User: Here is the target, an anti-sigma-factor antagonist from Actinophytocola, or possibly one domain of it: MTSLPELTFTWDRPANHVGRVVLAGNIVHTNADELLRVVTDLLSDDPGLRELRLDCAGLDICDSRGLSTLLMLRRHTESLGLDLRIVNRPLALDRMLERTGTSEYLITDRAMRQDREPSG

And here is the starting nanobody: QVKLEESGGGLVQAGGSLRLSCAASGRTDSIWFMGWFRQTPGKERELVAAIFLGVDYTHYADSVKGRFTISRDNAKSTVYLQMNSLKPEDTAVYYCAATDDDDFDFYWGPGTQVTVSS

Modelled complex:
């Protein structure tokens, strides 16, 4: 368990190729840069990962700096060939993502994928 | 503490093009989002296009995909909206918006009118 101002999180491996951060509290300007740094270091220490999963069931508030941190994580995971999955998002986070146009970028497995190419 | 000013609006025939500019001044070093919204009378502002600073990501409303392009001149704190294949339904006041990393509220420019005649 890692504790930051207004935020705690834990790191675990629910599957061989998946690293999971379980968040509780707020992602706000007082902790967002440190959260980014800690998670980035965890990814560097574990080169076998294919997915970073952020479990947001315990997340209350994510301000604009928190959103910027999620965007930077998405860019960083993309550069490492990792999928980023943000799960159990509270409604307020989904509304913020929609208002700022960030849902498509941050939600890697888009629900609207039309789907499988026809075999040809 | 951030001031935005749009330019480039005007009257254009359907099928034509315009390029909007949004210049940011003041404390611009913490802006992480800039975008274009548009509004017709009696309706809420709708997002048209967004660019996220510090990451390589842009977003477009479905109604403008393939016709509009947002871009940034990093040296000048200026964001552009290139609008091609304009339609009468694109007629609106276009507003530049920005957020910084202190809150979720947008700073807004005064708006620029775009009118597309048939």
């Amino acid at each position: 368990m890692t504790s930051l101002p207004e935020l705690t999180f834990t790191w675990d491996r629910p599957a061989n190729h998946v690293g999971r951060v379980v968040l509780a509290g707020n992602i706000v300007h007082t902790n967002a840069d440190e959260l980014l740094r800690v998670v980035t270091d965890l990814l560097s220490d574990d080169p076998g990962l294919r997915e970073l999963r952020l479990d947001c069931a315990g997340l209350d508030i994510c301000d604009s700096r928190g959103l910027s941190t999620l965007l930077m994580l998405r860019r960083h995971t993309e550069s490492l060939g990792l999928d980023l999955r943000i799960v159990n998002r509270p409604l307020a986070l989904d509304r913020m993502l929609e208002r700022t146009g960030t849902s498509e970028y941050l939600i890697t497995d888009r629900a609207m994928r039309q789907d499988r190419e026809p075999s040809g | 503490q951030v001031k935005l000013e749009e330019s480039g609006g005007g009257l254009v025939q359907a099928g034509g093009s315009l390029r909007l500019s949004c210049a940011a001044s003041g404390r611009t070093d913490s802006i992480w989002f800039m975008g274009w919204f548009r509004q017709t009378p009696g309706k809420e502002r709708e997002l048209v296009a967004a660019i996220f600073l510090g990451v390589d990501y842009t977003h477009y409303a479905d109604s403008v995909k393939g016709r509009f392009t947002i871009s940034r001149d990093n040296a000048k704190s200026t964001v552009y909206l290139q609008m091609n294949s304009l339609k009468p339904e694109d007629t609106a006041v276009y507003y530049c918006a920005a957020t910084d990393d202190d809150d979720f509220d947008f700073y807004w420019g005064p708006g620029t009118q775009v009118t597309v005649s048939s």

Where do they meet?

Model: On a largely helical face of the target, spanning Ser64 to Arg75 and Ala92 to Tyr105, plus the loop from Asp60 to Asp63. All structures and binding outcomes here are computed, not measured. Numbering is sequential along each chain, without an antibody scheme. Every replacement is made in the nanobody and compared with the baseline, the best design so far.

User: What does Tyr57 to Asp do in CDR2?

Model: Predicted affinity falls. Tyr57 rests against the target's Tyr105 and hydrogen-bonds to its Gly101 backbone. The variant has no reliable pose, but a short, charged aspartate probably cannot supply that reach or packing.

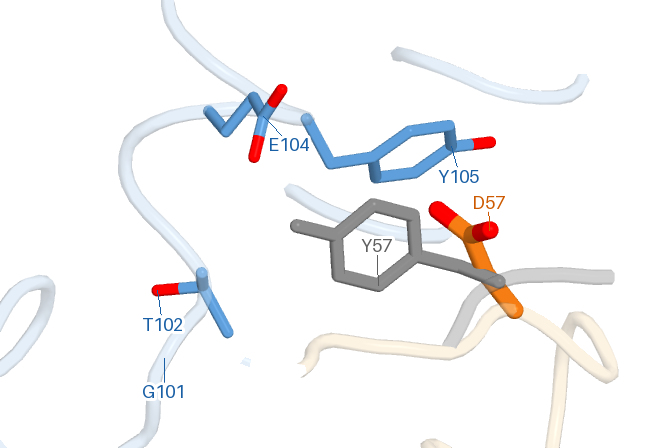
Tyr57 to Asp is overlaid on the earlier pose near target Gly101 and Tyr105, with the old side chain gray, the new one orange and target residues blue. Dashes in these pictures mark polar contacts in a single prediction; the text counts only contacts that most of the models share.

User: And Asp101 to Trp, in CDR3?

Model: Predicted affinity holds steady, so the baseline stays. Asp101 only grazes the target's His29, Ser64 and Arg65. Tryptophan lies against Arg65, but the added contact brings no evident benefit.

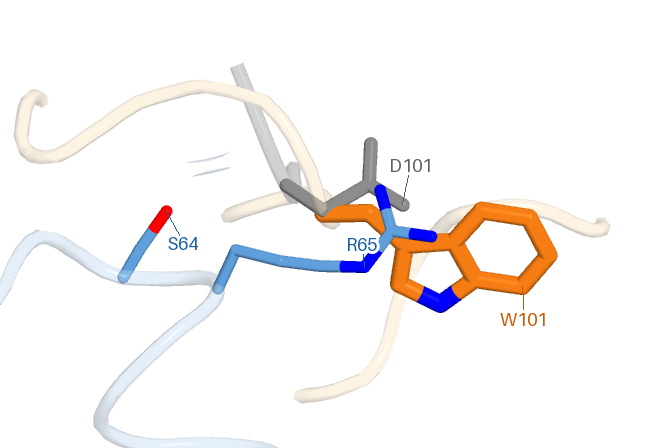
Asp101 to Trp is shown with target Ser64 and Arg65.

User: What about Phe33 to Gln, in CDR1?

Model: It underperforms in silico. Phe33 packs against the target's Thr100, and glutamine leaves the binder's placement uncertain. This spot may need a nonpolar surface that an amide cannot offer.

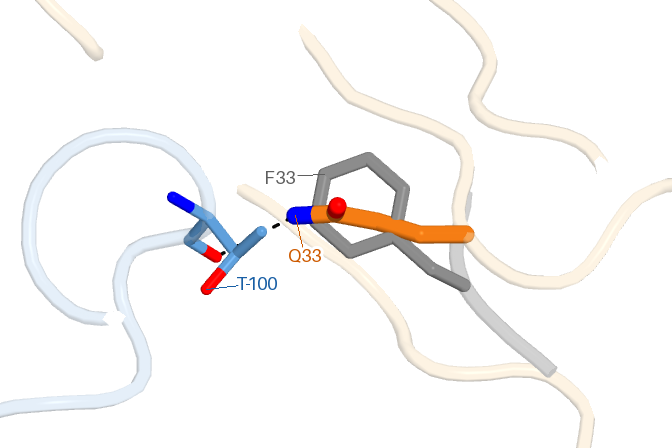
Phe33 to Gln is shown with target Thr100.

User: Suppose Tyr57 to Lys comes with Phe106 to Tyr in CDR3?

Model: Predicted affinity falls sharply, with no dependable pose. Lysine removes the ring beside the target's Gly101 and Tyr105, while Tyr106 adds a hydroxyl to the ring that meets the target's Arg99. Either could contribute.

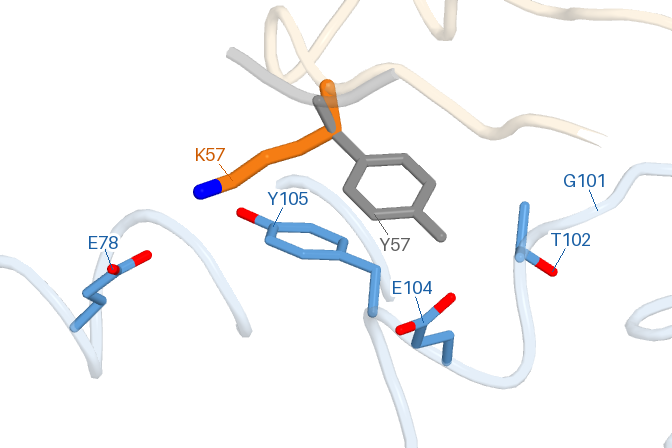
Tyr57 to Lys is overlaid on the earlier pose near target Gly101, Glu104 and Tyr105.

User: How do Phe52 to Lys in CDR2 and Asp105 to Glu in CDR3 fare?

Model: The pair underperforms badly in silico and cannot be placed reliably. Phe52 covers the target's Leu71, Thr100 and Thr102, whereas Asp105 just brushes its Arg99. Burying a charge near Leu71 is a plausible cost, though the effects are not separated.

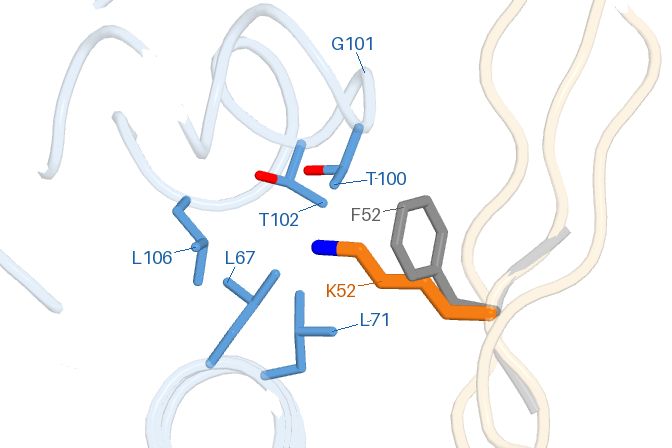
Phe52 to Lys is overlaid on the earlier pose near target Leu71, Thr100 and Thr102.

User: What happens with Trp32 to Tyr, in CDR1?

Model: Predicted affinity rises substantially, making this the new baseline. Tryptophan packs against the target's Ser64 and Leu67. Tyrosine keeps Ser64 and exchanges Leu67 for Arg65, where it both packs and hydrogen-bonds. Its combination of a slimmer ring and a hydroxyl may suit this polar end of the helix.

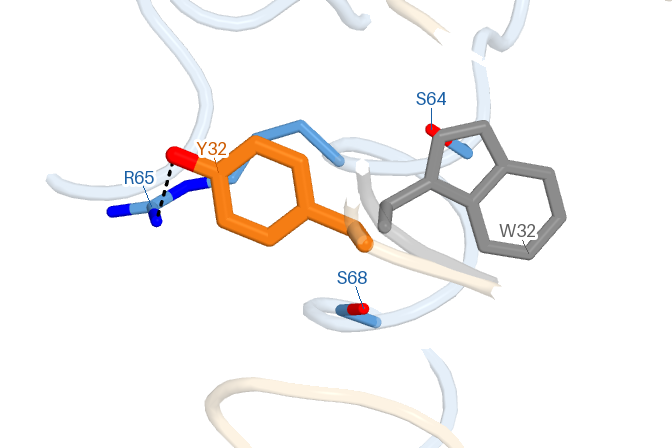
Trp32 to Tyr is shown near target Ser64, Arg65 and Ser68, with the old binder overlaid on the new pose.

User: With Tyr32 in place, what about Phe33 to Asp?

Model: Predicted affinity falls steeply, and no trustworthy pose emerges. As with glutamine, a polar group replaces the ring against the target's Thr100, supporting the inference that this position needs hydrophobic packing.

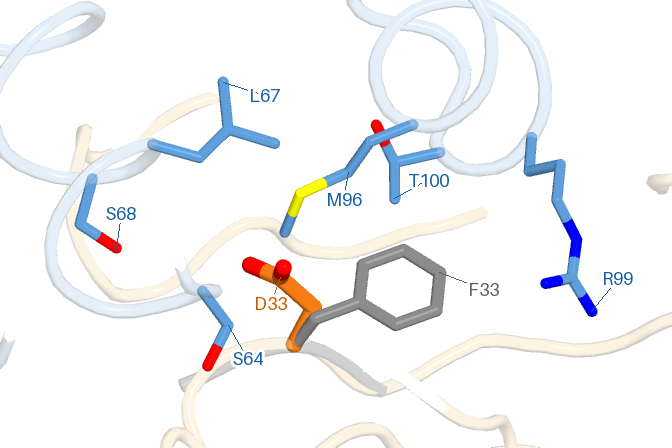
Phe33 to Asp is overlaid on the earlier pose near target Met96, Arg99 and Thr100.

User: And Asp101 to Tyr with Phe104 to Met, both in CDR3?

Model: They roughly match the baseline in silico and are not kept. Phe104 packs against the target's Ile61, Cys62 and Met96, with a backbone hydrogen bond to its Arg99. Methionine holds no lasting contact. Meanwhile, Tyr101 reaches the target's His29, and the binder's Asp100 gains a backbone hydrogen bond to Ser64. Gains may offset losses, or neither may matter much.

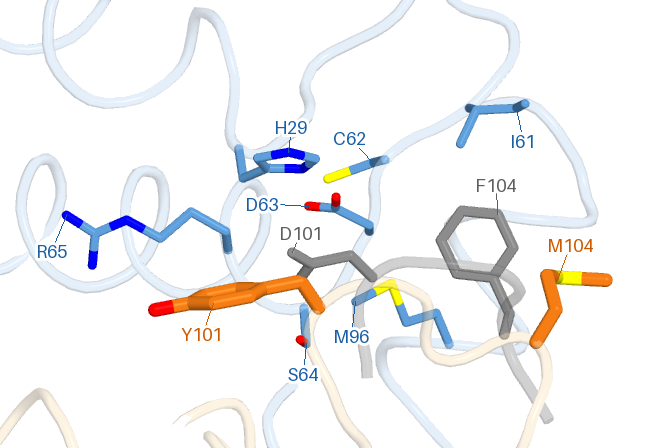
Phe104 to Met and Asp101 to Tyr are shown with target His29, Ile61, Cys62 and Met96.

User: What does Val55 to Phe do in CDR2?

Model: It underperforms by a wide margin in silico. Valine sits against the target's Ser68, Leu71 and Met72. Phenylalanine keeps the latter two and trades Ser68 for Arg75, and the binder's Asp100 again bonds to Ser64. Those contacts do not explain the drop, though the ring may be too bulky to sit well against the helix.

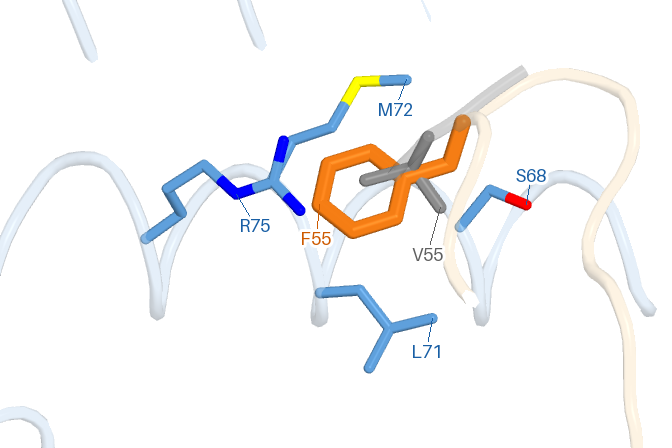
Val55 to Phe is shown with target Ser68, Leu71, Met72 and Arg75.

User: What about Thr99 to Leu with Phe104 to Tyr, in CDR3?

Model: Predicted affinity rises, and both enter the baseline. Threonine scarcely reaches the target's Ser64, while leucine packs against Ser64 and Met96, perhaps filling space with nonpolar surface. Tyr104 keeps the target's Ile61 and adds Asp63, but gives up Cys62, Met96 and the bond to Arg99. The credit belongs to the pair.

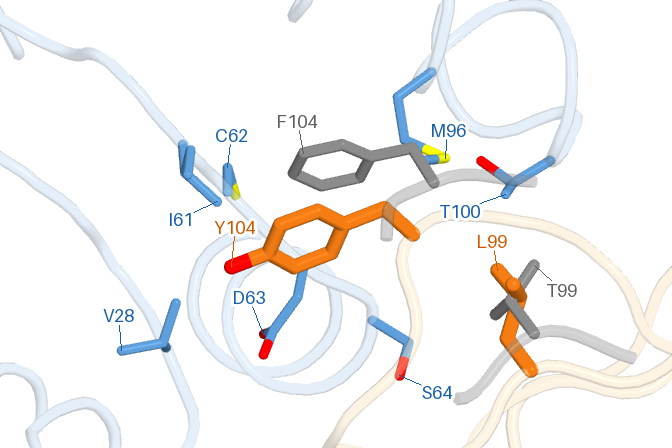
Phe104 to Tyr and Thr99 to Leu are shown with target Ile61, Asp63, Ser64 and Met96.

User: How about Phe52 to Trp with Asp56 to Gly, in CDR2?

Model: The combination underperforms in silico. Tryptophan retains the target's Leu67, Leu71, Thr100 and Thr102 and adds Ser68. Gly56 loses a backbone hydrogen bond to the target's Arg75, although the binder's Val55 gains one. Crowding by tryptophan or a loop loosened by glycine could be responsible.

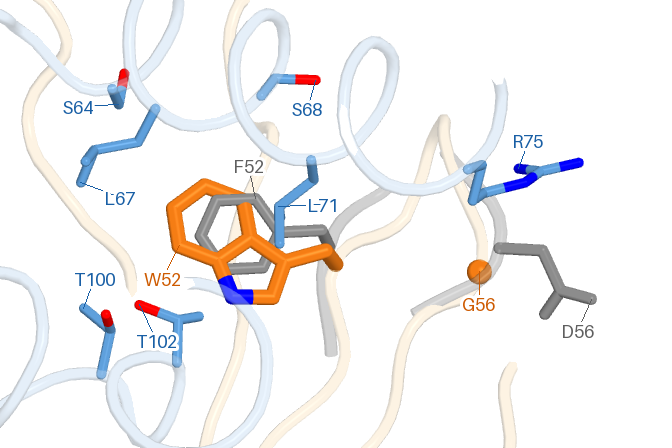
Phe52 to Trp and Asp56 to Gly are shown with target Leu67, Ser68, Leu71 and Arg75.

User: And Val55 to Gly?

Model: Predicted affinity falls a long way. Packing against the target's Leu71 and Met72 disappears, replaced by a backbone hydrogen bond to Arg75. Together with the phenylalanine trial, this suggests a need for a compact hydrophobic side chain.

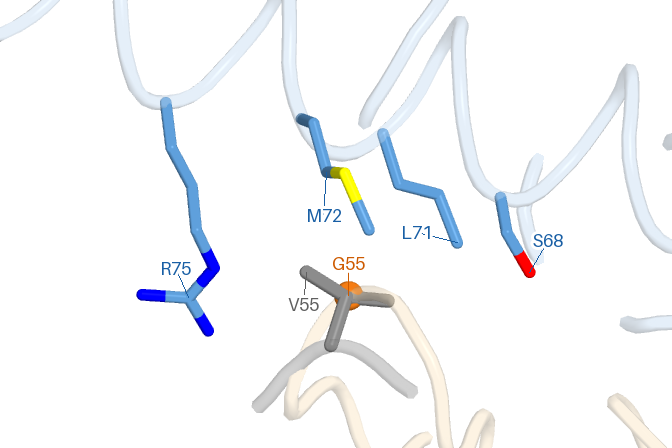
Val55 to Gly is shown with target Leu71, Met72 and Arg75.

User: What comes of Tyr57 to Thr with Asp105 to Leu?

Model: They underperform heavily in silico, leaving the pose unresolved. In this baseline, Tyr57 spans the target's Leu71, Gly101, Thr102 and Tyr105, and Asp105 forms a salt bridge with its Arg99. Threonine is probably too short for that span, and leucine cannot pair charges, so either loss may matter.

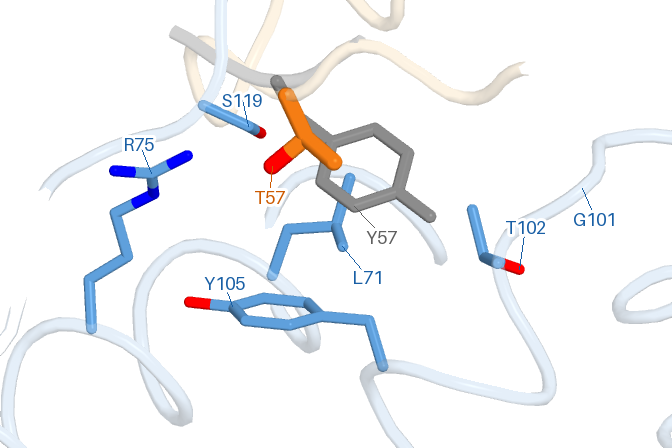
Tyr57 to Thr is overlaid on the earlier pose near target Leu71, Gly101, Thr102 and Tyr105.

User: What does Phe52 to Val do?

Model: It outperforms the baseline in silico and takes its place. Valine keeps the target's Leu71 and adds Ser68, while giving up Leu67, Thr100 and Thr102. The binder's Ser30 and Leu53 gain backbone hydrogen bonds to Ser64 and Ser68 respectively, and its Tyr104 bonds to the Cys62 backbone. A smaller nonpolar residue may let the loops settle closer, outweighing the loss of Asp105's salt bridge to the target's Arg99.

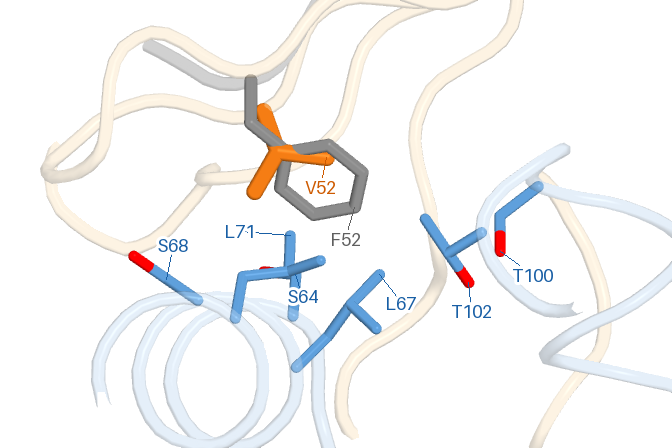
Phe52 to Val is shown with target Leu67, Ser68, Leu71, Thr100 and Thr102.

User: And Tyr32 to His?

Model: Predicted affinity falls markedly. Tyr32 now lies along the target's Ser64, Arg65 and Ser68, with a backbone hydrogen bond to Ser64. Histidine contacts only Arg65. The pose shifts, the binder's Ser30 and Leu53 lose their bonds, and its Tyr57 leaves the target's Leu71. Histidine does hydrogen-bond to Arg65, so that bond alone appears insufficient without tyrosine's broader fit.

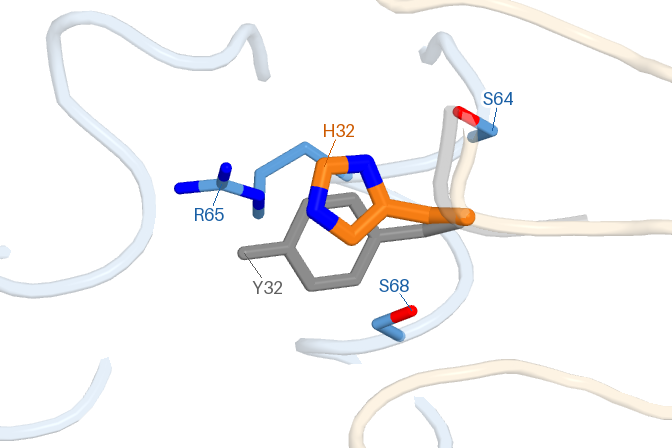
Tyr32 to His is shown with target Ser64, Arg65 and Ser68.

User: What about Tyr32 to Trp with Val55 to Asp?

Model: This variant underperforms severely in silico and adopts a different pose. Trp32 moves to the target's Leu71, Met72 and Arg75, the patch Val55 otherwise covers. Asp55 ends up near the target's Glu78, where like charges should repel. Both replacements could contribute.

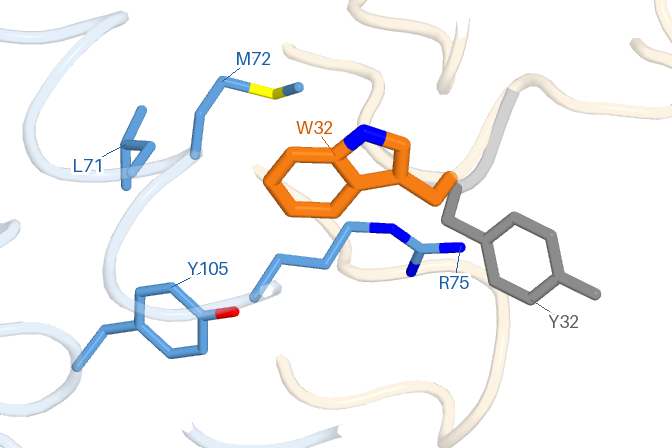
Tyr32 to Trp is shown near target Leu71, Met72 and Arg75, with the old binder overlaid on the new pose.

User: And Tyr32 to Phe with Tyr104 to Trp?

Model: Predicted affinity falls considerably. Phe32 keeps the target's Ser64 but swaps Arg65 and Ser68 for Leu67, resembling the original tryptophan. In this baseline, Tyr104 hydrogen-bonds to the backbone of the target's Asp60 and Cys62 and packs against Ile61, Cys62, Ala92, Leu93 and Met96. Trp104 retains only Met96 and a backbone bond to Arg99. Both hydroxyls disappear together, so neither can be singled out.

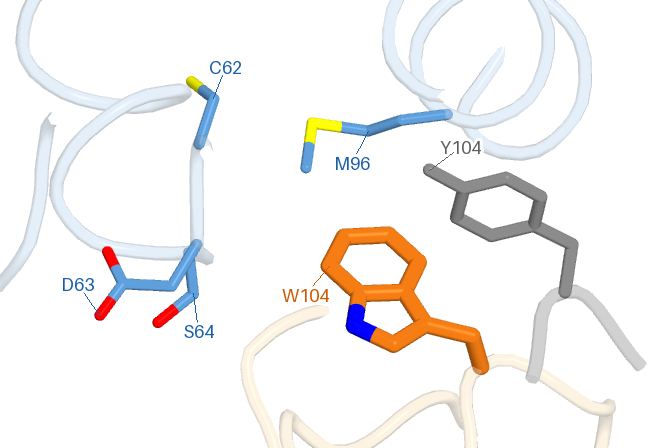
Tyr104 to Trp is shown near target Cys62, Asp63 and Met96, with the old binder overlaid on the new pose.

User: What does Tyr104 to Leu do alone?

Model: Predicted affinity is essentially unchanged, and the baseline keeps tyrosine. Leucine touches just the target's Ile61 and Asp63. However, the binder's Asp101 gains hydrogen bonds to Ser64, and its Asp105 regains the Arg99 salt bridge. CDR3 may compensate, making tyrosine's extensive contacts less necessary than they look.

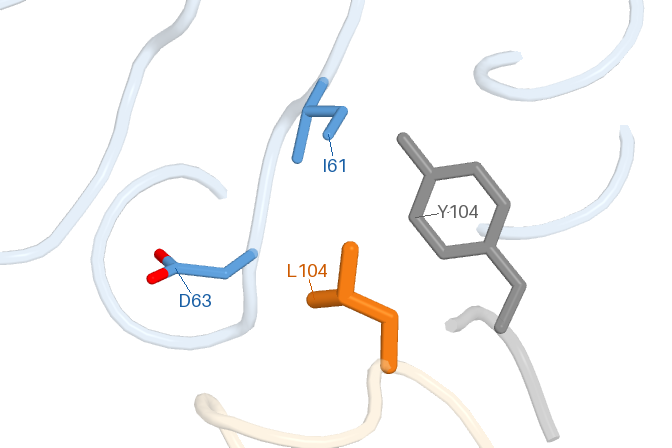
Tyr104 to Leu is shown near target Ile61 and Asp63, with the old binder overlaid on the new pose.

User: What about Tyr57 to Asp with Asp101 to Phe?

Model: The pair greatly underperforms in silico, with no credible pose. Phe101 removes a negative charge beside the target's Asp63, but Asp57 removes the ring and hydroxyl serving the target's Gly101 and Tyr105. Asp57 is the likelier cause, since it also underperforms alone in the starting design.

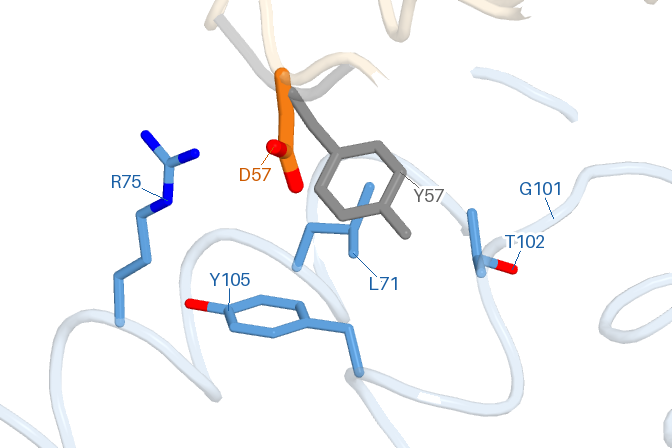
Tyr57 to Asp is overlaid on the earlier pose near target Leu71, Gly101, Thr102 and Tyr105.

User: Which design is best overall?

Model: The one carrying Trp32 to Tyr, Phe52 to Val, Thr99 to Leu and Phe104 to Tyr. It far outperforms the start in silico, and its interface is modelled with confidence.

Its sequence is: QVKLEESGGGLVQAGGSLRLSCAASGRTDSIYFMGWFRQTPGKERELVAAIVLGVDYTHYADSVKGRFTISRDNAKSTVYLQMNSLKPEDTAVYYCAALDDDDYDFYWGPGTQVTVSS

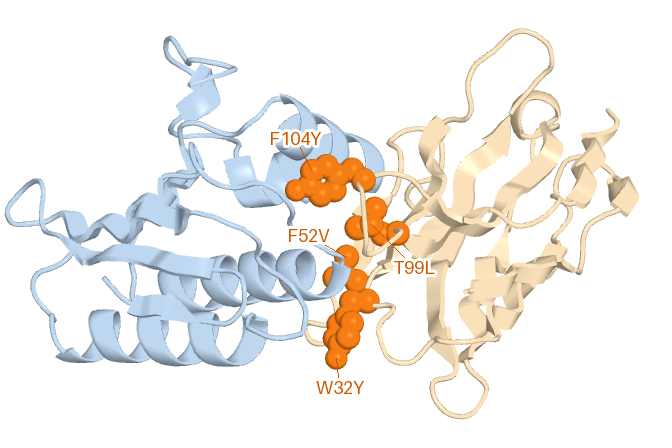
The final complex shows the target in pale blue, the binder in pale orange and the side chains that differ from the start as orange spheres.

User: So what does this target want from a binder?

Model: The predictions favor a close fit along the target's helix from Ser64 to Arg75. That means tyrosine at binder position 32, against Ser64, Arg65 and Ser68, and compact hydrophobic valines at 52 and 55, around Leu71 and Met72. They also favor keeping the binder's Phe33 against the target's Thr100, and its Tyr57 against Tyr105 and the Gly101 backbone.

In CDR3, Leu99 and Tyr104 are favored as a pair near the target's Met96, although 104 also accepts leucine and 101 shows some tolerance for aromatic rings.

The predictions argue against polar or charged replacements at 33, short or charged ones at 57, histidine or tryptophan at 32, and glycine or phenylalanine at 55. Charges at 52 and 55 look risky too, though they appear only in paired trials. Extra bulk and extra contacts do not by themselves raise predicted affinity, and the fit of each side chain seems to matter more.